# A nanobody against a ToxN/AbiQ family toxin

How does a binder cover greasy side chains without stranding the polar groups between them? That was the chemical problem at this site on a ToxN/AbiQ family toxin, from a type III toxin-antitoxin system of Mammaliicoccus. Its helices and strands offered hydrophobic surface, while its loops carried charges, amides and backbone that need hydrogen-bond partners once water leaves.

The target sequence: MTLQLYQVNDQYIKYLNSIDNRVPYNHEKNTWPYVGVIFSIKNYNYFIPLSSPKTKYKTLKENRTLTKIDKGCLGVLNHNNMFPVARGEFQKLDINNLDKQYAMLLLKQQKEIRKLENKIKRKSKKLYDLVNIDTLDNSGLKKFVVNLNY

The starting nanobody: EVQLVESGGGLVQPGGSLRLSCAASGFPIELLRMYWVRQAPGKGLEWVSEIRGLGGITKYADSVEGRFTISRDNAKNTLYLQMNSLRPEDTAVYYCAKGSLFGGLGPFTFSSRGQGTLVTVSS

This is the structural model for those sequences.
Amino acid sequence: MTLQLYQVNDQYIKYLNSIDNRVPYNHEKNTWPYVGVIFSIKNYNYFIPLSSPKTKYKTLKENRTLTKIDKGCLGVLNHNNMFPVARGEFQKLDINNLDKQYAMLLLKQQKEIRKLENKIKRKSKKLYDLVNIDTLDNSGLKKFVVNLNY
Amino acid sequence: EVQLVESGGGLVQPGGSLRLSCAASGFPIELLRMYWVRQAPGKGLEWVSEIRGLGGITKYADSVEGRFTISRDNAKNTLYLQMNSLRPEDTAVYYCAKGSLFGGLGPFTFSSRGQGTLVTVSS
């Protein structure tokens, strides 16, 4: 499936935020674009949030969790931020109904993302497998933080 | 509302078995890493076991590996810990806890856990 820009239903993002507060939820009227579908597992489809470009992205070094879009000029994808979306909770972003300057940015980003499609999918799946399936890495124990005050 | 309720604790003799349950509500248990931790009297929390999200991979502390089995029933939204060959040092309050949506990437805290269930292993 070719990568595209999507929106995710507002109430679904609110629900995810209630489960894990690291999924940001803003009551403001802006809908974030998401890159997907990266891969699917059971009834869930994985997406990566697409942020606006920032000057600091040009100097970042790519690694297993980070992919630069147009050498960072059009932003970055943080594979570490991918999250599962249930069937029916996402739809293709209607870029033509957005502000003209923003729509042009998104079209440029989408074009570059499609050039990187195999890389994005491969890095995302490898990271998912490393954390969730791979028995060779005890990353869960290394990242486990116990807070006795909770 | 997110809620976790542990049950199945009790008094058991060394070498015995118990099965702990953790009923979860407010989220689908299969989507998150789920954990069992325990606290012996006067001690800190000890990580015991985890089951990982959609992939279902399990991990155990060295002290319980081969004796304890973590599992879940997604239809009942319930996490389990089968404890066999119990020893006096397994005496503790056992808690279940939930992790994060991002497949365990990034730091965790036990921001949500149940009230616990007491397991006493004694002659």
């Amino acid at each position: 499936m070719t990568l595209q820009l999507y929106q995710v239903n507002d109430q679904y993002i609110k629900y995810l935020n209630s489960i894990d507060n690291r999924v940001p939820y803003n009551h403001e009227k802006n809908t974030w674009p998401y890159v997907g579908v990266i891969f699917s597992i059971k009834n869930y489809n994985y997406f990566i949030p697409l942020s606006s470009p920032k000057t600091k992205y040009k100097t970042l070094k790519e690694n297993r969790t980070l992919t630069k879009i147009d050498k960072g000029c059009l932003g970055v994808l943080n594979h570490n931020n991918m999250f599962p979306v249930a069937r029916g909770e996402f739809q293709k972003l209607d870029i033509n109904n957005l502000d003209k300057q923003y729509a042009m940015l998104l079209l440029k980003q989408q074009k570059e993302i499609r050039k990187l499609e195999n890389k994005i999918k491969r890095k995302s799946k490898k990271l998912y497998d490393l954390v969730n399936i791979d028995t060779l890495d005890n990353s869960g124990l290394k990242k486990f933080v116990v807070n006795l005050n909770y | 509302e997110v809620q976790l309720v542990e049950s199945g604790g009790g008094l058991v003799q060394p070498g015995g078995s118990l099965r702990l349950s953790c009923a979860a509500s407010g989220f689908p248990i299969e989507l998150l890493r789920m954990y069992w931790v325990r606290q012996a009297p006067g001690k800190g929390l000890e990580w015991v076991s985890e089951i990982r999200g959609l992939g279902g991979i399990t991990k155990y502390a060295d002290s319980v590996e081969g004796r304890f089995t973590i599992s879940r029933d997604n239809a009942k939204n319930t996490l389990y810990l089968q404890m066999n060959s119990l020893r006096p040092e397994d005496t503790a309050v056992y808690y279940c806890a939930k992790g994060s949506l991002f497949g365990g990437l990034g730091p965790f805290t036990f921001s949500s856990r149940g009230q616990g269930t007491l397991v006493t292993v004694s002659s």

Every structure and effect described here was computed, and none was measured. Each step was made on the running best and compared with it. Nanobody residues are numbered sequentially, not by an antibody scheme.

## CDR3 and its neighbours

We began with G103I. The binder's Gly103, in CDR3, had only grazed the target's Val131 and Asn132. The mutation was predicted to be beneficial and was kept. In a shifted pose, Ile103 rested against target Tyr46, Met82 and Tyr128 and made a backbone hydrogen bond with Met82, while binder Phe102 lost its contact with that methionine. The side chain probably filled hydrophobic space that glycine had left empty.

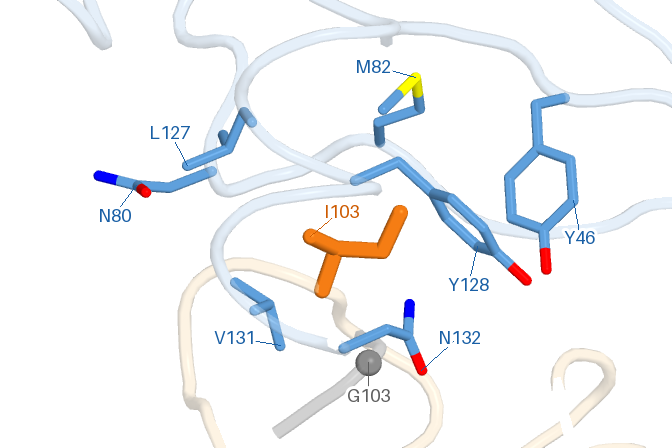
G103I is shown with the old residue in gray, the new in orange, and target residues, including Tyr46, Met82 and Tyr128, in blue. Dashes in these pictures mark polar contacts in a single prediction; some don't hold up in repeat predictions, and the text doesn't count them.

Next came L31I+L101I+I103V. On the target, Leu31 had touched Tyr44 and Pro84; Leu101 had touched Leu16, Ile19 and Asp20; and Ile103 had the partners just described. The modelled interface improved, making this the running best. Ile31 lost Pro84 and Ile101 lost Ile19, whereas Val103 added target Leu127. Valine may have fitted better, but no mutation could be credited alone.

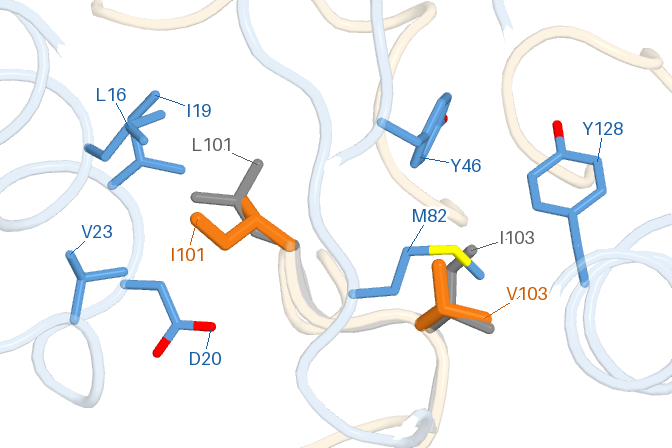
I103V and L101I are shown with target Leu16, Ile19, Asp20, Tyr46, Met82 and Tyr128.

S100F then replaced a CDR3 serine that hydrogen-bonded to target Asp20. The variant was inferior by the score and was set aside. Phe100 lay against target Asp20 and Arg22, but a ring without a hydroxyl was presumably a poorer partner for the carboxylate.

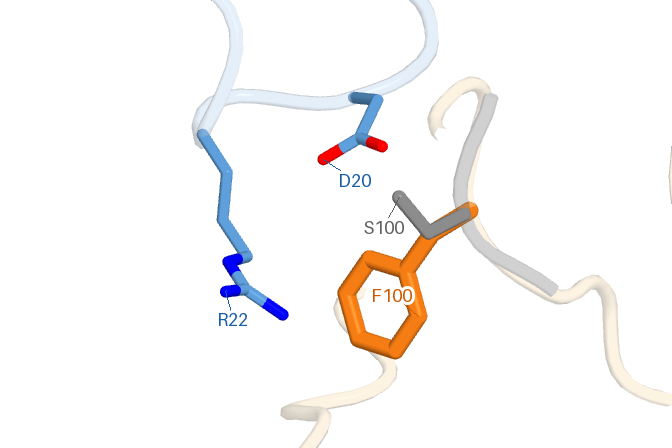
S100F is shown beside target Asp20 and Arg22.

## CDR2, with CDR1 and CDR3 alongside

G53R altered a CDR2 glycine that had brushed target Asn132. It was predicted to boost binding and was carried forward. Arg53 both lay along Asn132 and hydrogen-bonded to it, which apparently outweighed the loss of binder Leu54's contact with target Ile41.

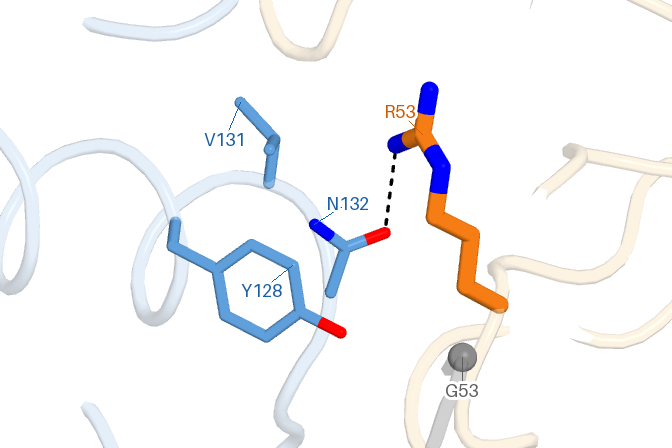
G53R is shown near target Tyr128, Val131 and Asn132.

I31L+I101L restored two leucines. In the current model, Ile31 touched target Tyr44 and Pro84, and Ile101 touched target Leu16, Ile19, Asp20 and Val23. The pair was superior by the score and was retained. The leucines made the same contacts except Val23, so local packing did not explain the gain. The result did suggest that Val103 had been the useful part of the earlier triple mutation.

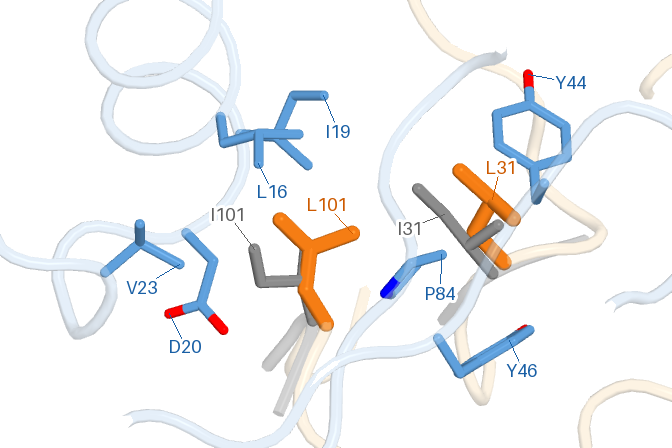
I101L and I31L are shown with target Leu16, Ile19, Asp20, Tyr44 and Pro84.

R53S shortened the arginine, which by now held target Asn132 through packing and through both side-chain and backbone hydrogen bonds. The modelled interface deteriorated, so arginine stayed. Ser53 kept a hydrogen bond, but the pose moved, and binder positions 53, 54 and 57 all stopped packing against Asn132. A hydrogen bond alone seemed insufficient here.

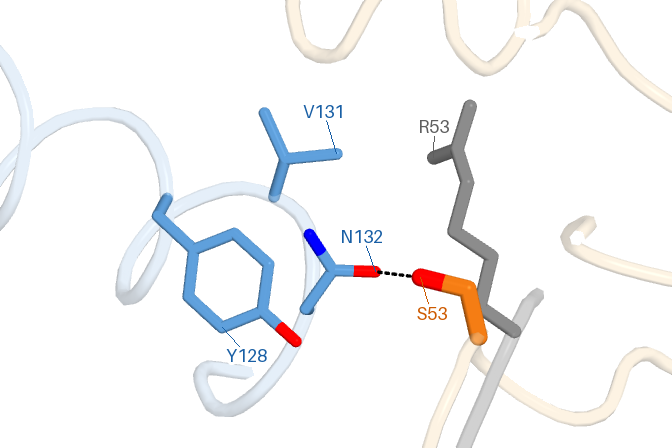
R53S is shown with target Tyr128, Val131 and Asn132.

R53S+F108W repeated that mutation and enlarged binder Phe108, which had no consistent target contact. This was predicted to be deleterious and was dropped. In an altered pose, Ser53 made a backbone hydrogen bond to target Tyr128 instead of engaging Asn132. Trp108 found no lasting partner, and so probably offered little compensation.

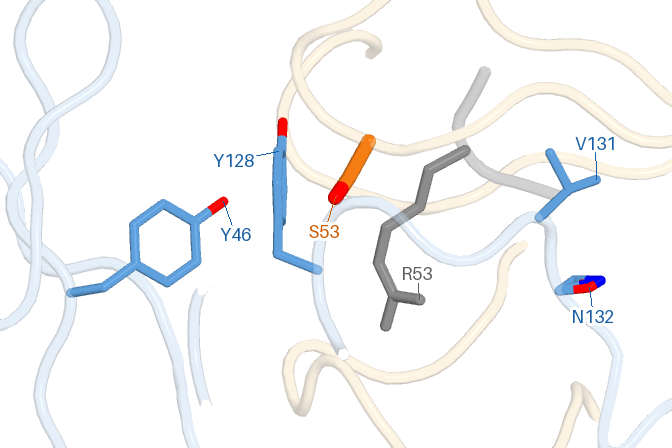
R53S is shown among target Tyr46, Tyr128, Val131 and Asn132.

P28L+R53Q offered Asn132 a glutamine in place of the arginine and changed a CDR1 proline that skimmed target Tyr44 and Tyr15. By the score it was far inferior, and the running best stood. The binder shifted, and Leu28 made a backbone hydrogen bond to Tyr15 while binder Gly26 lost its own. Gln53 hardly reached Asn132. Losing that grip was a plausible cost, although removing proline may also have loosened CDR1.

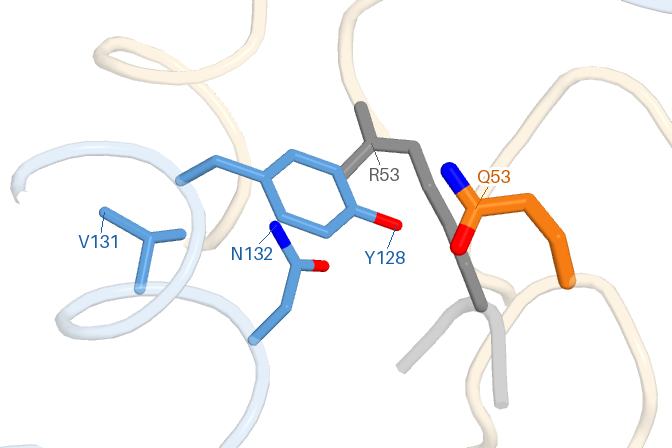
R53Q is shown beside target Tyr128, Val131 and Asn132.

## Facing the target's C-terminal region

K59Q+F108G changed two peripheral binder residues: Lys59 had just reached target Asn138, and Phe108 still lacked a regular partner. The combination was predicted to boost binding and became the running best. Gln59 only grazed target Asn138 and Lys142, and Gly108 target Arg22 and Leu148. The pose changed, however, and binder Arg33 and Arg52 settled against target Val131, with Arg33 bonding to its backbone. Less positive charge near Lys142, or less bulk at 108, might have permitted this.

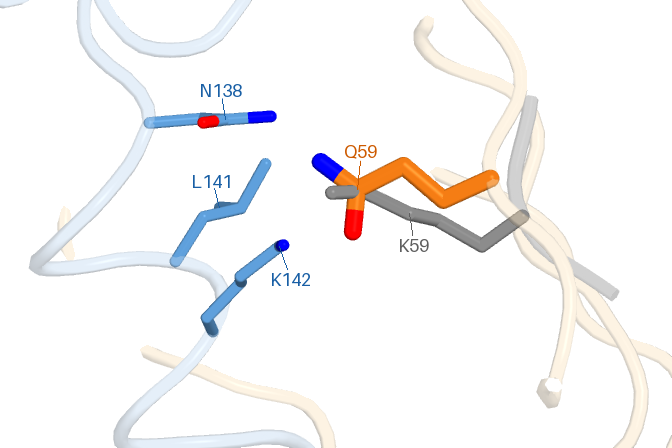
K59Q is shown near target Asn138, Leu141 and Lys142.

E50Y replaced a CDR2 glutamate in faint contact with target Leu141 and Val145. The modelled interface deteriorated sharply, and glutamate was retained. Tyr50 leaned on target Asp134, but in the displaced pose Arg53 lost Asn132 and Arg52 lost Val131. The ring seemed to have pushed CDR2 off more valuable contacts.

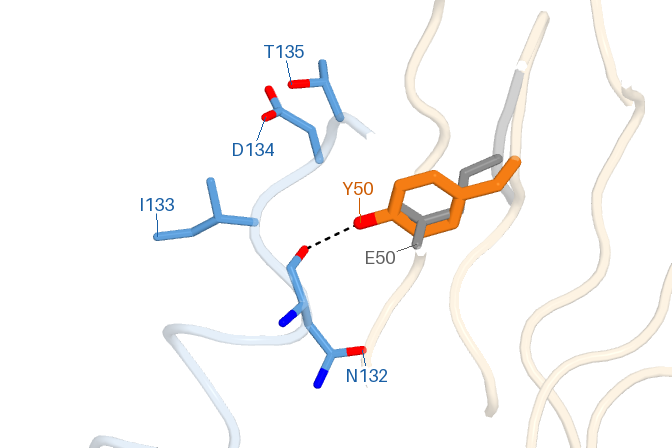
E50Y is shown with target Asn132, Ile133, Asp134 and Thr135, the old binder laid onto the new pose.

## Across the three loops

R53G+V103I removed the arginine holding target Asn132 and lengthened the valine seated against target Tyr46, Met82 and Tyr128. It was predicted to diminish binding greatly and was not kept. The pose moved, and Gly53 scarcely met Asn132. Ile103 preserved backbone bonds to target Asn80 and Met82 and reached other neighbours, but lost Tyr46. Earlier steps pointed to the missing arginine as a likely cause, though isoleucine may have contributed.

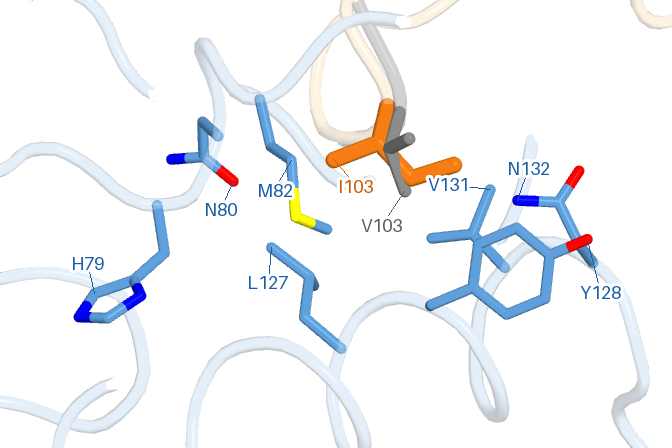
V103I is shown among target Asn80, Met82, Leu127, Tyr128 and Val131.

L31D+R52A+L105F involved every loop. Leu31 had covered target Tyr44 and Pro84. Arg52 had lain against target Val131 and Asn132 and bonded to the backbone of Asp134, while Leu105 had skirted target Arg22, Asn80 and Asn81. The step was predicted to be strongly deleterious and was discarded. No reliable pose emerged, so new contacts could not be read. Placing charge on a hydrophobic patch and deleting an engaged arginine were both plausible liabilities.

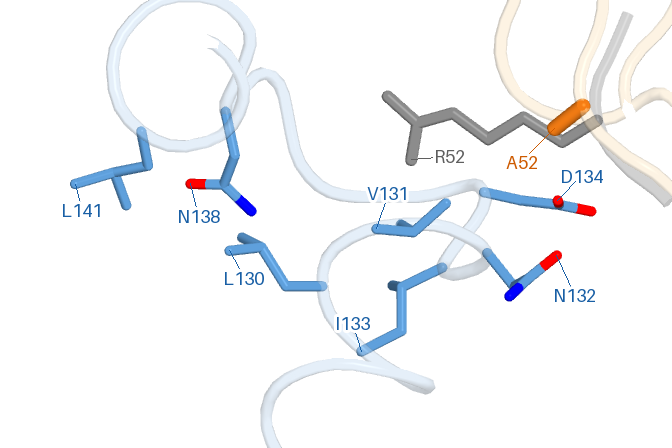
R52A is shown with target Val131, Asn132, Ile133 and Asp134.

In G26R+S100N, the outgoing glycine had made a backbone hydrogen bond to target Tyr15, and the serine had bonded to Asp20. The result was far inferior by the score, leaving the running best unchanged. Arg26 preserved the Tyr15 bond, but Asn100 made only marginal contact with Asp20, and Arg33 no longer packed against Val131. Polarity alone may not have reproduced serine's geometry, although Arg26 could have carried its own cost.

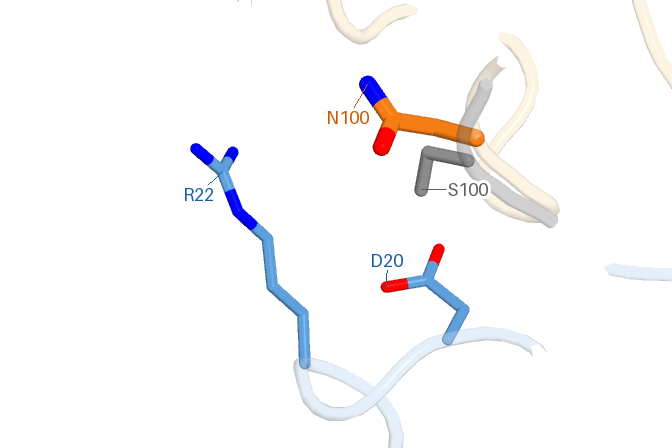
S100N is shown beside target Asp20 and Arg22.

L32A+Q59K+V103P followed. Leu32 had lightly touched target Ile19, and Gln59 target Asn138 and Lys142, while Val103 had combined hydrophobic packing with backbone bonds to Asn80 and Met82. Predicted binding diminished steeply, and the set was rejected. The complex could not be modelled with confidence. Proline was a natural suspect, since it lacks the amide hydrogen used in backbone pairing, but its effect was not isolated.

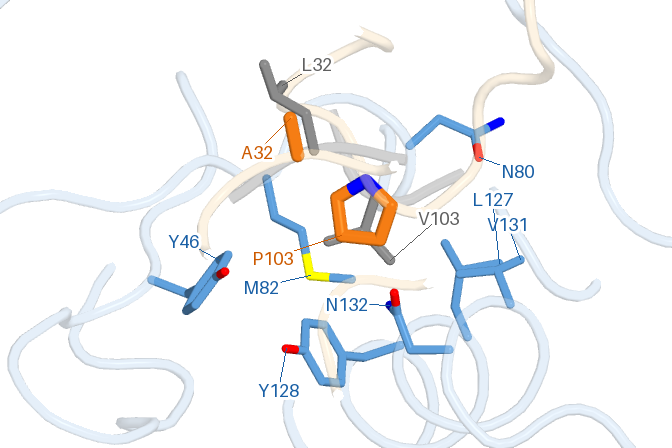
V103P and L32A are shown with target Tyr46, Asn80, Met82 and Tyr128.

S100P again removed the serine bonded to Asp20. The modelled interface deteriorated markedly, so serine stayed. Pro100 rested on target Arg22, the pose shifted, and Arg33 lost its bond to Val131. The missing hydroxyl and a constrained backbone probably both mattered.

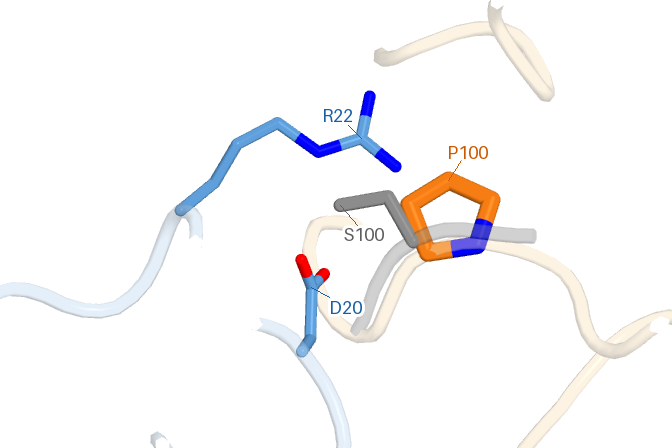
S100P is shown next to target Asp20 and Arg22.

## The whole interface

The overall best design carried G53R+K59Q+G103V+F108G. It was far superior to the start by the score, and its interface was predicted with confidence.

Its sequence: EVQLVESGGGLVQPGGSLRLSCAASGFPIELLRMYWVRQAPGKGLEWVSEIRRLGGITQYADSVEGRFTISRDNAKNTLYLQMNSLRPEDTAVYYCAKGSLFVGLGPGTFSSRGQGTLVTVSS

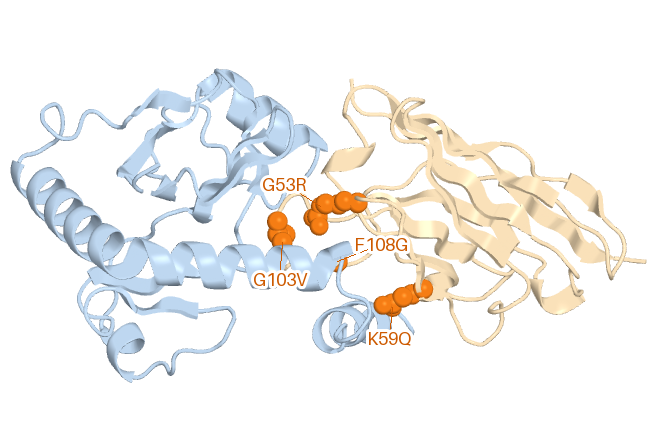
The final complex is shown with the target in pale blue, the binder in pale orange, and side chains differing from the start as orange spheres.

What did this target want? In CDR3, the predictions favored a branched hydrophobic residue at 103, probably valine, against target Tyr46, Met82 and Tyr128, with its backbone free to pair with Asn80 and Met82. They favored serine at 100, facing target Asp20, and a long arginine at 53 that both covered and hydrogen-bonded to target Asn132. Leucines at 31 and 101, preferred as a pair, covered target Tyr44, Pro84, Leu16 and Ile19, while binder Arg33 and Arg52 held the region around Val131. Glutamine at 59 and glycine at 108 were favored together.

The predictions disfavored phenylalanine or proline at 100, a shorter residue at 53 and tyrosine at 50. Aspartate at 31, alanine at 52 and proline at 103 also looked risky, although each was tried only in combination.